The target is an archaeal DUF1937 domain-containing protein, possibly a single domain of it: MIEYLATPYTHENPFIMDFRAAVSDIIAADLMRQGRVIFAPITMCHPLATKYKLPQDWKFWGKFDEEFIKICGKLLVITLKGWKESTGVTAEIKLAKKYEIPIEYIDPEPYIKL

The starting binder is a nanobody, numbered sequentially along its chain: QVQLQESGGGLVQAGGSLRLSCAASGSKYLPAGMGWYRQAPGKQRELLASITLSGSTTYADSVKDRFTISRDNAKNTVYLQINSLKPEDTAVYYCNSAELIGSDGYEEYWGQGTQVTVSS

This is the structural model for those sequences.
Amino acid sequence: MIEYLATPYTHENPFIMDFRAAVSDIIAADLMRQGRVIFAPITMCHPLATKYKLPQDWKFWGKFDEEFIKICGKLLVITLKGWKESTGVTAEIKLAKKYEIPIEYIDPEPYIKL
Amino acid sequence: QVQLQESGGGLVQAGGSLRLSCAASGSKYLPAGMGWYRQAPGKQRELLASITLSGSTTYADSVKDRFTISRDNAKNTVYLQINSLKPEDTAVYYCNSAELIGSDGYEEYWGQGTQVTVSS
Repeated sequence: MIEYLATPYTHENPFIMDFRAAVSDIIAADLMRQGRVIFAPITMCHPLATKYKLPQDWKFWGKFDEEFIKICGKLLVITLKGWKESTGVTAEIKLAKKYEIPIEYIDPEPYIKL
Repeated sequence: QVQLQESGGGLVQAGGSLRLSCAASGSKYLPAGMGWYRQAPGKQRELLASITLSGSTTYADSVKDRFTISRDNAKNTVYLQINSLKPEDTAVYYCNSAELIGSDGYEEYWGQGTQVTVSS
């Protein structure tokens, strides 16, 4: 079953966006190492948006992400600081509730603490 | 408290190379970005190179072909390889770290600096 990994991402400071994308990659890789079937939209979106100058907001990516949420069996939400205020994460949670997809929250602390 | 310790500076002949190191200690989390600056006497501090957590790099045009920034996340250390050194590269070289304080803020930390002197 596909699990959709949601991470706060969009920020005007590119270091913060890169950090958020890196955290998504680290957690996705760990879950995949455990044999879980992960779709991490930020892992695909971040290099495309930065390399080819695509928009980085929900207005552009939302339709794309909604199609993947429809076919997933679980939404995973990384609770990285700022996730409650994230337009993208808020929209993804609302979509998961709409499609009756269970939501699991993942604490990022073990992955980013030195 | 985050502390940055530069090393690897010194006196070198023109055309030579040095490898500067900056080790960060006291960080709770991986830094969002790290960078190198320099300041010659009587001049403004100049950004030379920066590197993000994912390894994305930026260089000043003046050093683009001669300097290489890298980082070792396991050691929380950033490096600057400085090649083909010229007398005008003589300066104090400073390490900088951007530590996240939330989703939309960060705090900057600076090292004490390491002197690089290039003789002709």

All structures and outcomes described here are predicted by a model, and none has been measured in the laboratory.

The first mutant of the binder is A32R/S103Y/D104L. A32, in CDR1, rests against target F19, while in CDR3, S103 grazes target R20, K81 and G82, and D104 contacts target H11. Predicted affinity falls, and the starting sequence remains the working design. The model cannot place the mutant reliably. All three side chains grow, so crowding is plausible, but no single mutation can be blamed.

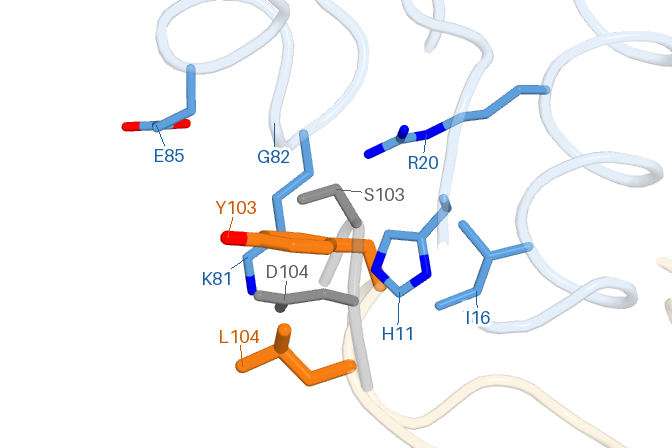
S103Y and D104L near target H11, R20 and K81, with old side chains in gray, new ones in orange and target residues in blue. These views use one predicted model apiece and draw its polar contacts as dashes; only those that persist from model to model count as bonds in the text.

In S54T/T58E/L100I, the original S54 of CDR2 makes backbone and side-chain hydrogen bonds with target D18, T58 has no stable contact, and L100 of CDR3 lies against target I16 and F19. This mutant is more likely to bind, by the model, and becomes the working design. T54 keeps the hydrogen bonds and adds packing against D18 and target A22, E58 stays clear of the target, and I100 retains only F19. Threonine's extra methyl group may fill space without sacrificing the hydroxyl, although its contribution is not isolated.

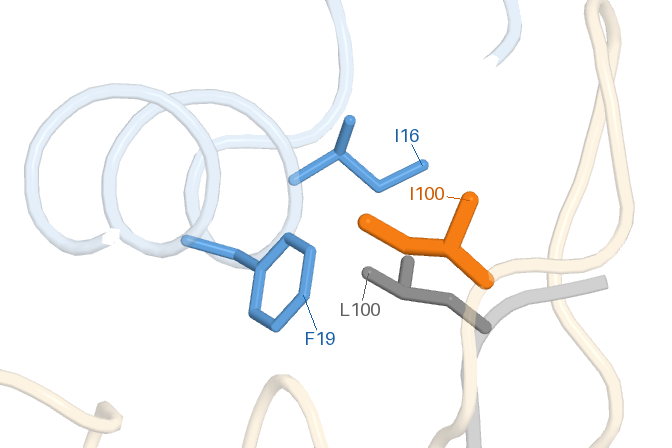
L100I beside target I16 and F19.

T52I replaces a CDR2 threonine that contacts target F15 and D18 and hydrogen-bonds to the latter. Predicted affinity drops, and T52 is retained. No dependable pose emerges, but a larger, nonpolar side chain may be hard to accommodate so close to the aspartate.

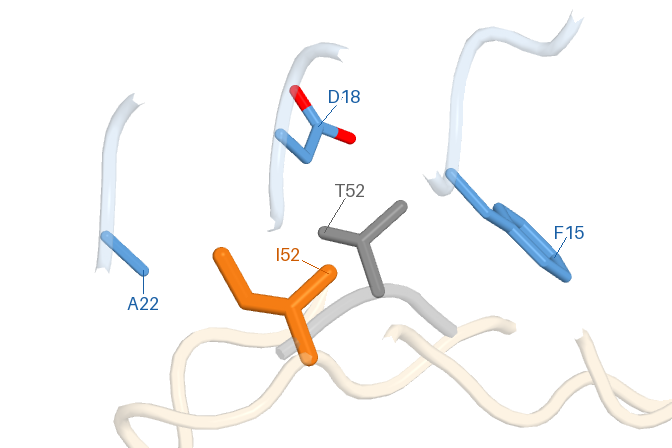
T52I with target F15, D18 and A22.

L30F alters a CDR1 leucine that lies against target L114 and shares a backbone-to-backbone hydrogen bond with target I112. By the model, the mutant is less likely to bind and is set aside. Its placement is uncertain. Phenylalanine preserves the hydrophobic character, so the difficulty may be the shape of a rigid ring where the two backbones must meet.

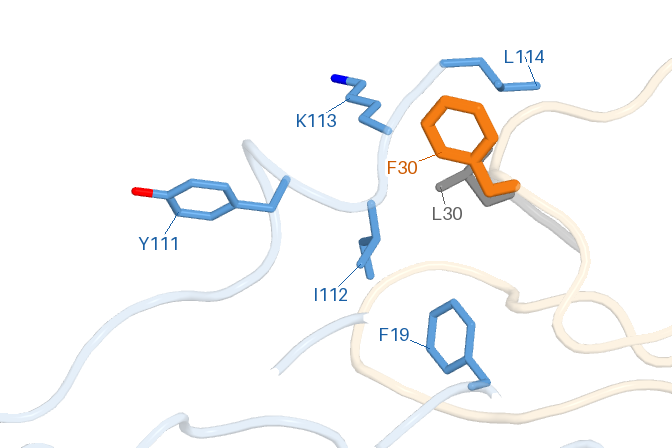
L30F near target F19, I112 and L114.

The neighbouring binder residue, changed by Y29N, hydrogen-bonds to target E109 and packs against E109, I112 and K113. Predicted affinity falls sharply, so tyrosine stays. The model finds no convincing arrangement for the complex. Asparagine can donate a hydrogen bond, but it probably lacks both the reach and the broad surface of tyrosine.

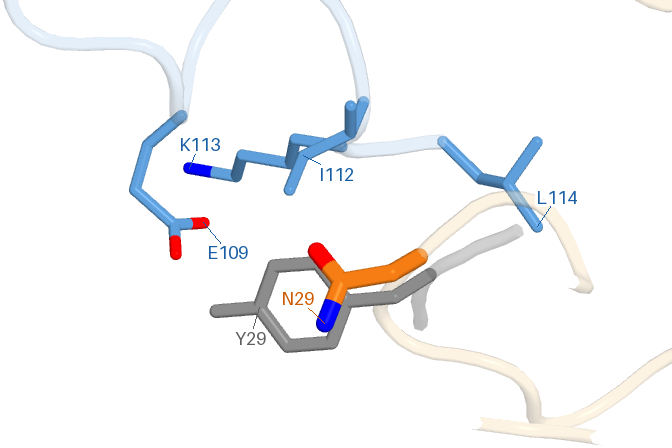
Y29N with target E109, I112, K113 and L114.

A32W/T54H changes two loops at once. In the working design, A32 touches target F15 and F19, and T54 hydrogen-bonds to target D18 and packs against it and A22. The pair is much less likely to bind, by the model, and is discarded. With no reliable pose to inspect, one can only infer that either ring, or both, may be too large for these close contacts with the target helix.

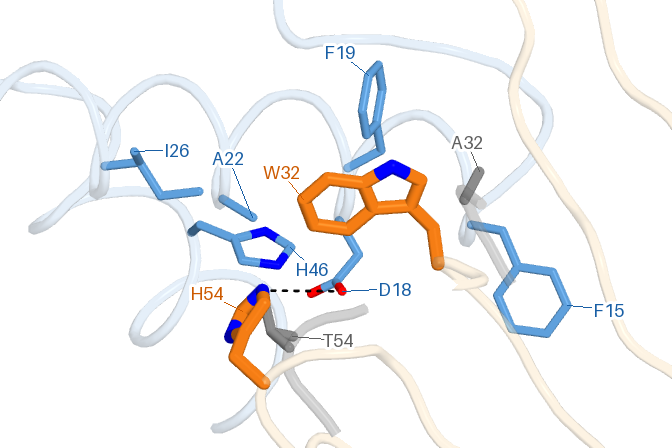
A32W and T54H near target F15, D18, F19 and A22.

Y29I returns to the tyrosine that engages target E109, I112 and K113. Predicted affinity declines, leaving the working design unchanged. I29 still contacts I112 but loses the other partners and the hydrogen bond. Hydrophobicity alone seems to supply only part of what tyrosine provides.

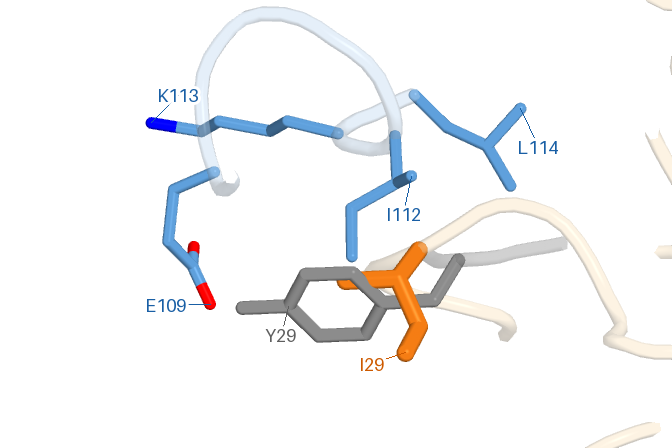
Y29I with target E109, I112, K113 and L114.

T52G removes the side chain that touches target F15 and hydrogen-bonds to target D18. Here predicted affinity rises, and the mutation enters the working design. G52 only brushes D18, but other binder residues gain contacts: S56 hydrogen-bonds to D18, T54 reaches target A21, and L30 packs against target I112. Taken with T52I, this suggests that space matters more at position 52 than a hydroxyl does. Glycine may let the loop settle while a neighbour takes over the hydrogen bond.

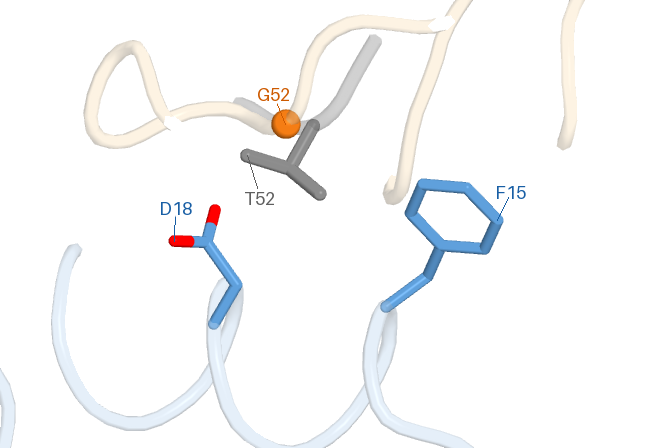
T52G beside target F15 and D18.

L30T/S103K replaces the leucine lying against target I112 and L114, together with a serine that now contacts target K81. The model rates this mutant far less likely to bind, and neither mutation is kept. Its pose is unresolved. Threonine offers less hydrophobic surface than leucine, and the new lysine could repel K81; either might account for the loss.

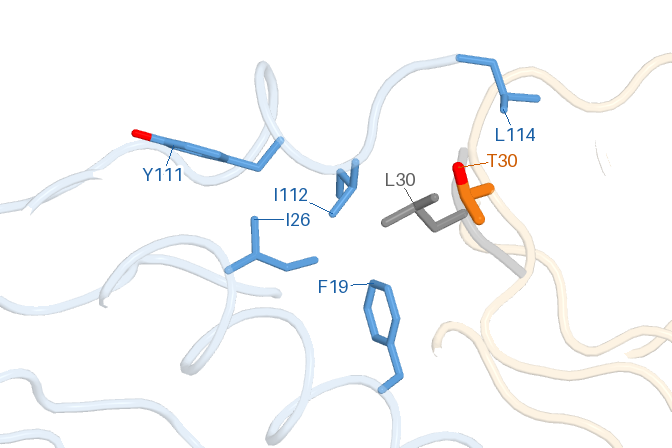
L30T near target F19, I112 and L114.

In S50P/D104S, the CDR2 serine being replaced touches target F15, and the CDR3 aspartate hydrogen-bonds to target H11. A steep fall in predicted affinity rules out the pair. P50 still touches F15, and S104 has a backbone hydrogen bond with H11. Elsewhere, binder A32 and I100 gain contacts with target F19 and I16, respectively, while the L30–I112, T54–A21 and S103–K81 binder–target contacts disappear. These exchanges do not clearly explain so large a loss, though proline may strain the strand leading into CDR2.

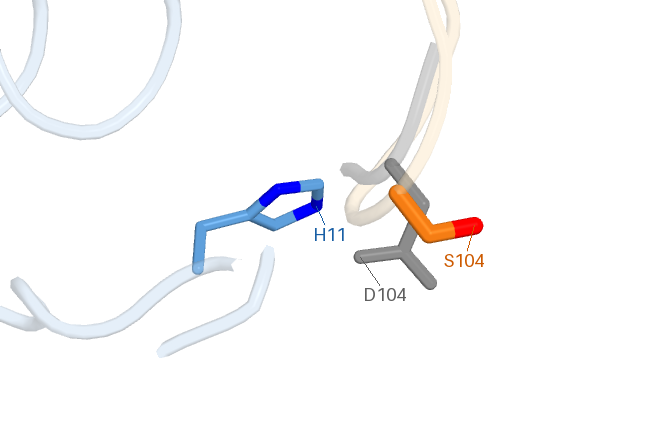
D104S beside target H11.

G33A adds a methyl group to a CDR1 glycine that makes only glancing contact with target F15. Predicted affinity drops steeply, and glycine is retained. The model no longer settles on a pose. The position may have no room for a side chain, or may need a backbone conformation that favors glycine.

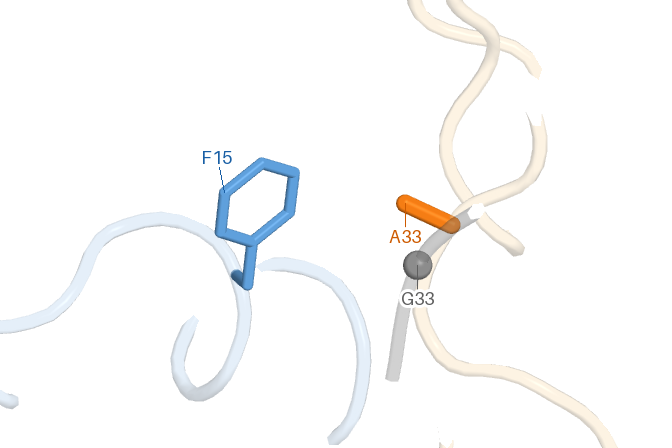
G33A beside target F15.

S56Y/Y106E exchanges the CDR2 serine hydrogen-bonded to target D18 and a CDR3 tyrosine that skims target N13 and I16. By the model, binding becomes more likely, and both mutations are carried forward. Y56 gives up the hydrogen bond but spreads across target P14, F15, D18 and T50, whereas E106 only grazes N13. Binder A32 also regains target F19, and E58 now touches F15. The broad aromatic contact is a plausible source of the gain, although the two mutations are not tested separately.

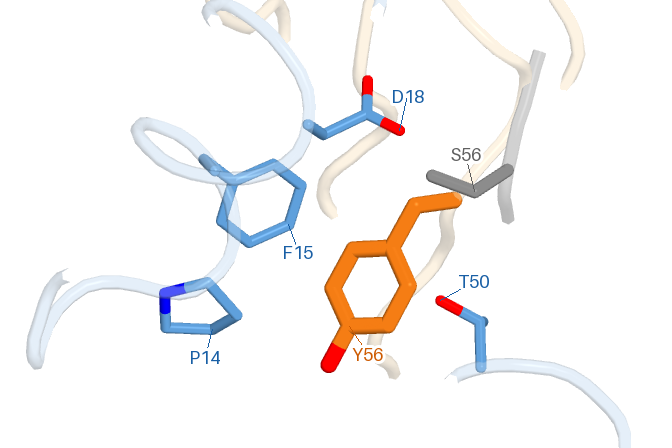
S56Y with target P14, F15, D18 and T50.

P31I/S103D changes a CDR1 proline with no lasting target contact and the serine that rests on target K81. Predicted affinity increases, making this the working design. I31 also lacks a stable contact and D103 scarcely reaches K81, but binder L30 now packs against target F19. The mutated residues' own contacts do not explain the gain. Removing proline may relax CDR1, or aspartate may attract the lysine from a distance.

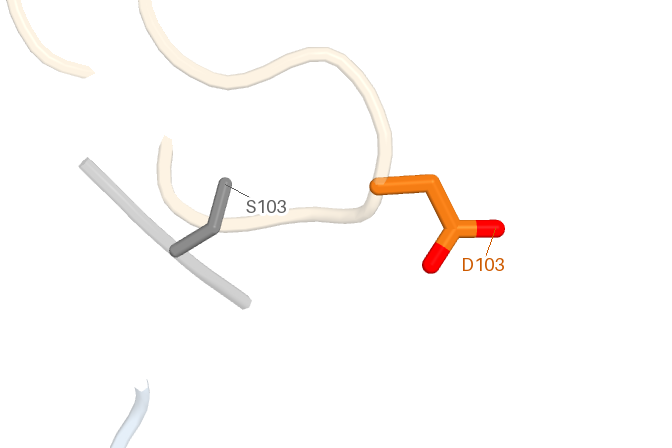
S103D, with the old binder laid onto the new pose and no target residue close enough to be drawn.

Y29W/T54S/G55S alters the tyrosine bonded to target E109, the threonine bonded to target D18 and packed against A21 and A22, and a CDR2 glycine at the edge of D18. The mutant is much less likely to bind, by the model, and is dropped. W29 preserves the packing on target E109, I112 and K113 without the hydrogen bond. S54 loses A21 and its side-chain bond to D18, and binder Y56 loses target T50, although S55 and Y56 both gain hydrogen bonds with D18. The new bonds apparently fail to offset the losses, which cannot be assigned to one mutation.

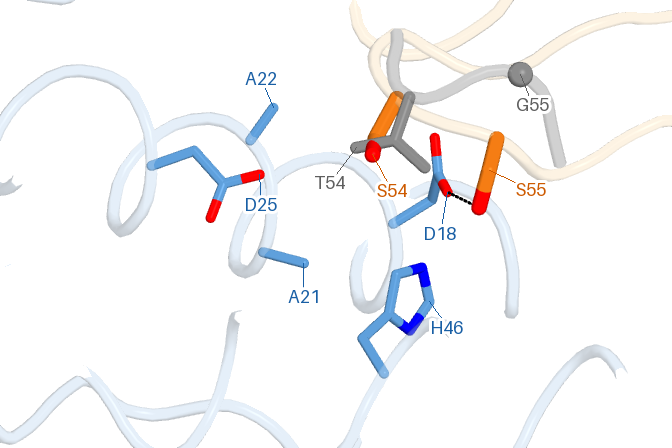
T54S and G55S near target D18, A21 and A22.

Y56W enlarges the ring that covers target P14, F15, D18 and T50. Predicted affinity falls markedly, so Y56 remains. Tryptophan keeps the first three contacts but loses T50; binder E58 also leaves F15, while D103 gains a backbone hydrogen bond with target K81. The site seems to suit the dimensions of tyrosine, with the larger ring perhaps disturbing the fit of CDR2.

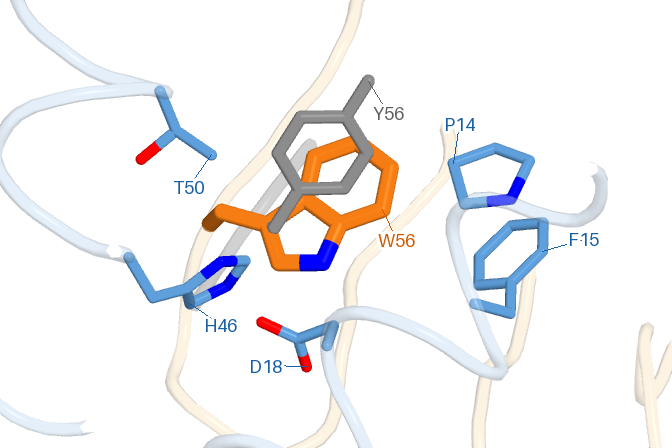
Y56W with target P14, F15, D18, H46 and T50.

Y29D/I51F replaces the tyrosine spanning target E109, I112 and K113, and a CDR2 isoleucine in marginal contact with target F15. The model makes this mutant far less likely to bind, and it is rejected. No trustworthy pose is obtained. Aspartate removes the ring and could repel E109, while F51 might also disturb the nanobody's own packing.

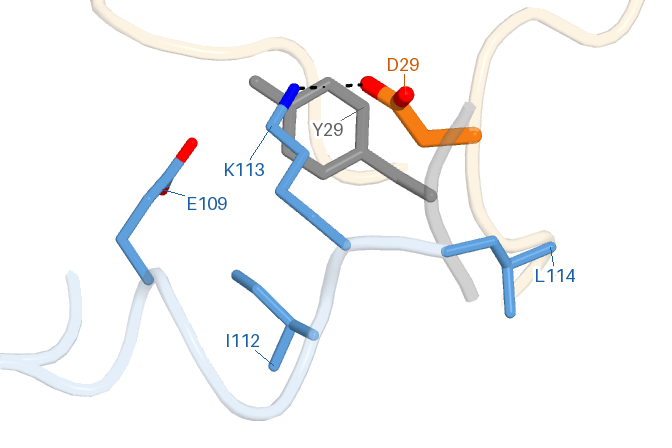
Y29D with target E109, I112, K113 and L114.

Y29V/E99S changes that same tyrosine, the partner of target E109, and a CDR3 glutamate that hydrogen-bonds to target N13. The result is a large fall in predicted affinity, and the working design stands. V29 contacts only target L114, which binder L30 no longer packs against, and S99 has no persistent contact. Shortening both side chains probably weakens two separate attachment points, in unknown proportions.

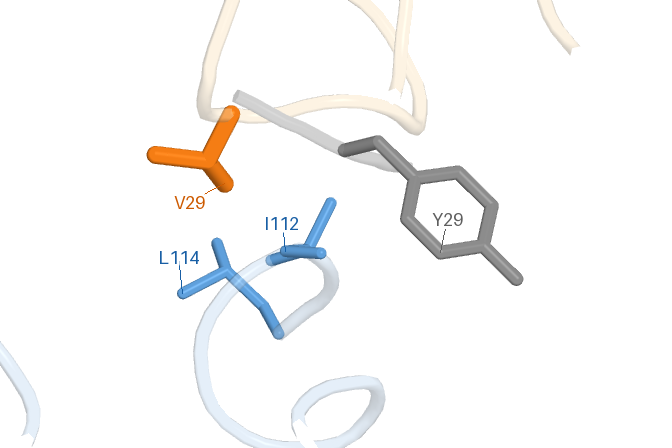
Y29V near target I112 and L114, with the old binder laid onto the new pose.

The best design overall carries P31I/T52G/S54T/S56Y/T58E/L100I/S103D/Y106E. It has a confidently modelled interface and a much higher predicted affinity than the starting nanobody.

Its sequence is: QVQLQESGGGLVQAGGSLRLSCAASGSKYLIAGMGWYRQAPGKQRELLASIGLTGYTEYADSVKDRFTISRDNAKNTVYLQINSLKPEDTAVYYCNSAEIIGDDGEEEYWGQGTQVTVSS

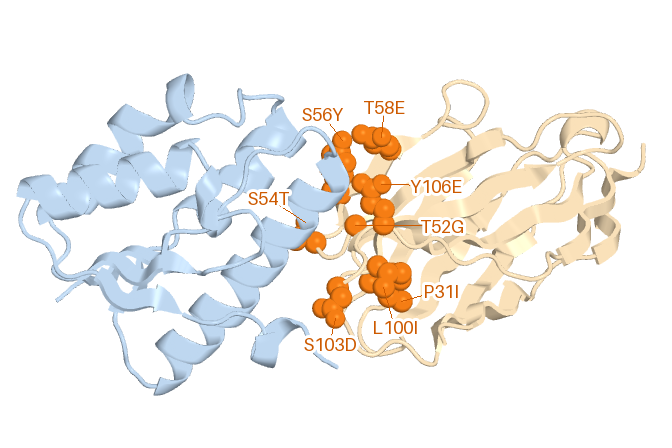
The final complex, with the target in pale blue, the binder in pale orange and side chains that differ from the start as orange spheres.

The predictions favor a binder that holds two parts of this target. At the target's C-terminus, the backbones of binder K28 and L30 pair with L114 and I112. Binder position 29 prefers tyrosine, whose ring and hydroxyl together provide packing and a hydrogen bond to E109; every mutant that replaces it has lower predicted affinity. Leucine suits position 30, where it bridges target I112, L114 and F19.

Along the target helix bearing F15, D18, F19 and A22, the predictions favor close packing combined with hydrogen bonds to D18. Binder A32, L53 and I101 surround F19, and S50 and E58 touch F15. Threonine at 54 supplies both a hydroxyl and packing, tyrosine at 56 extends the contact to target P14 and T50, and E99 adds a hydrogen bond to target N13. Glycine is preferred at binder positions 33 and 52.

The model disfavors side chains at those two glycines, phenylalanine at 30 and tryptophan at 56. Bulky residues at 32 and 54, proline at 50 and lysine at 103 also warrant caution, although each appears only alongside other mutations. Throughout, the predictions favor side chains that fit the available space over those that are simply larger.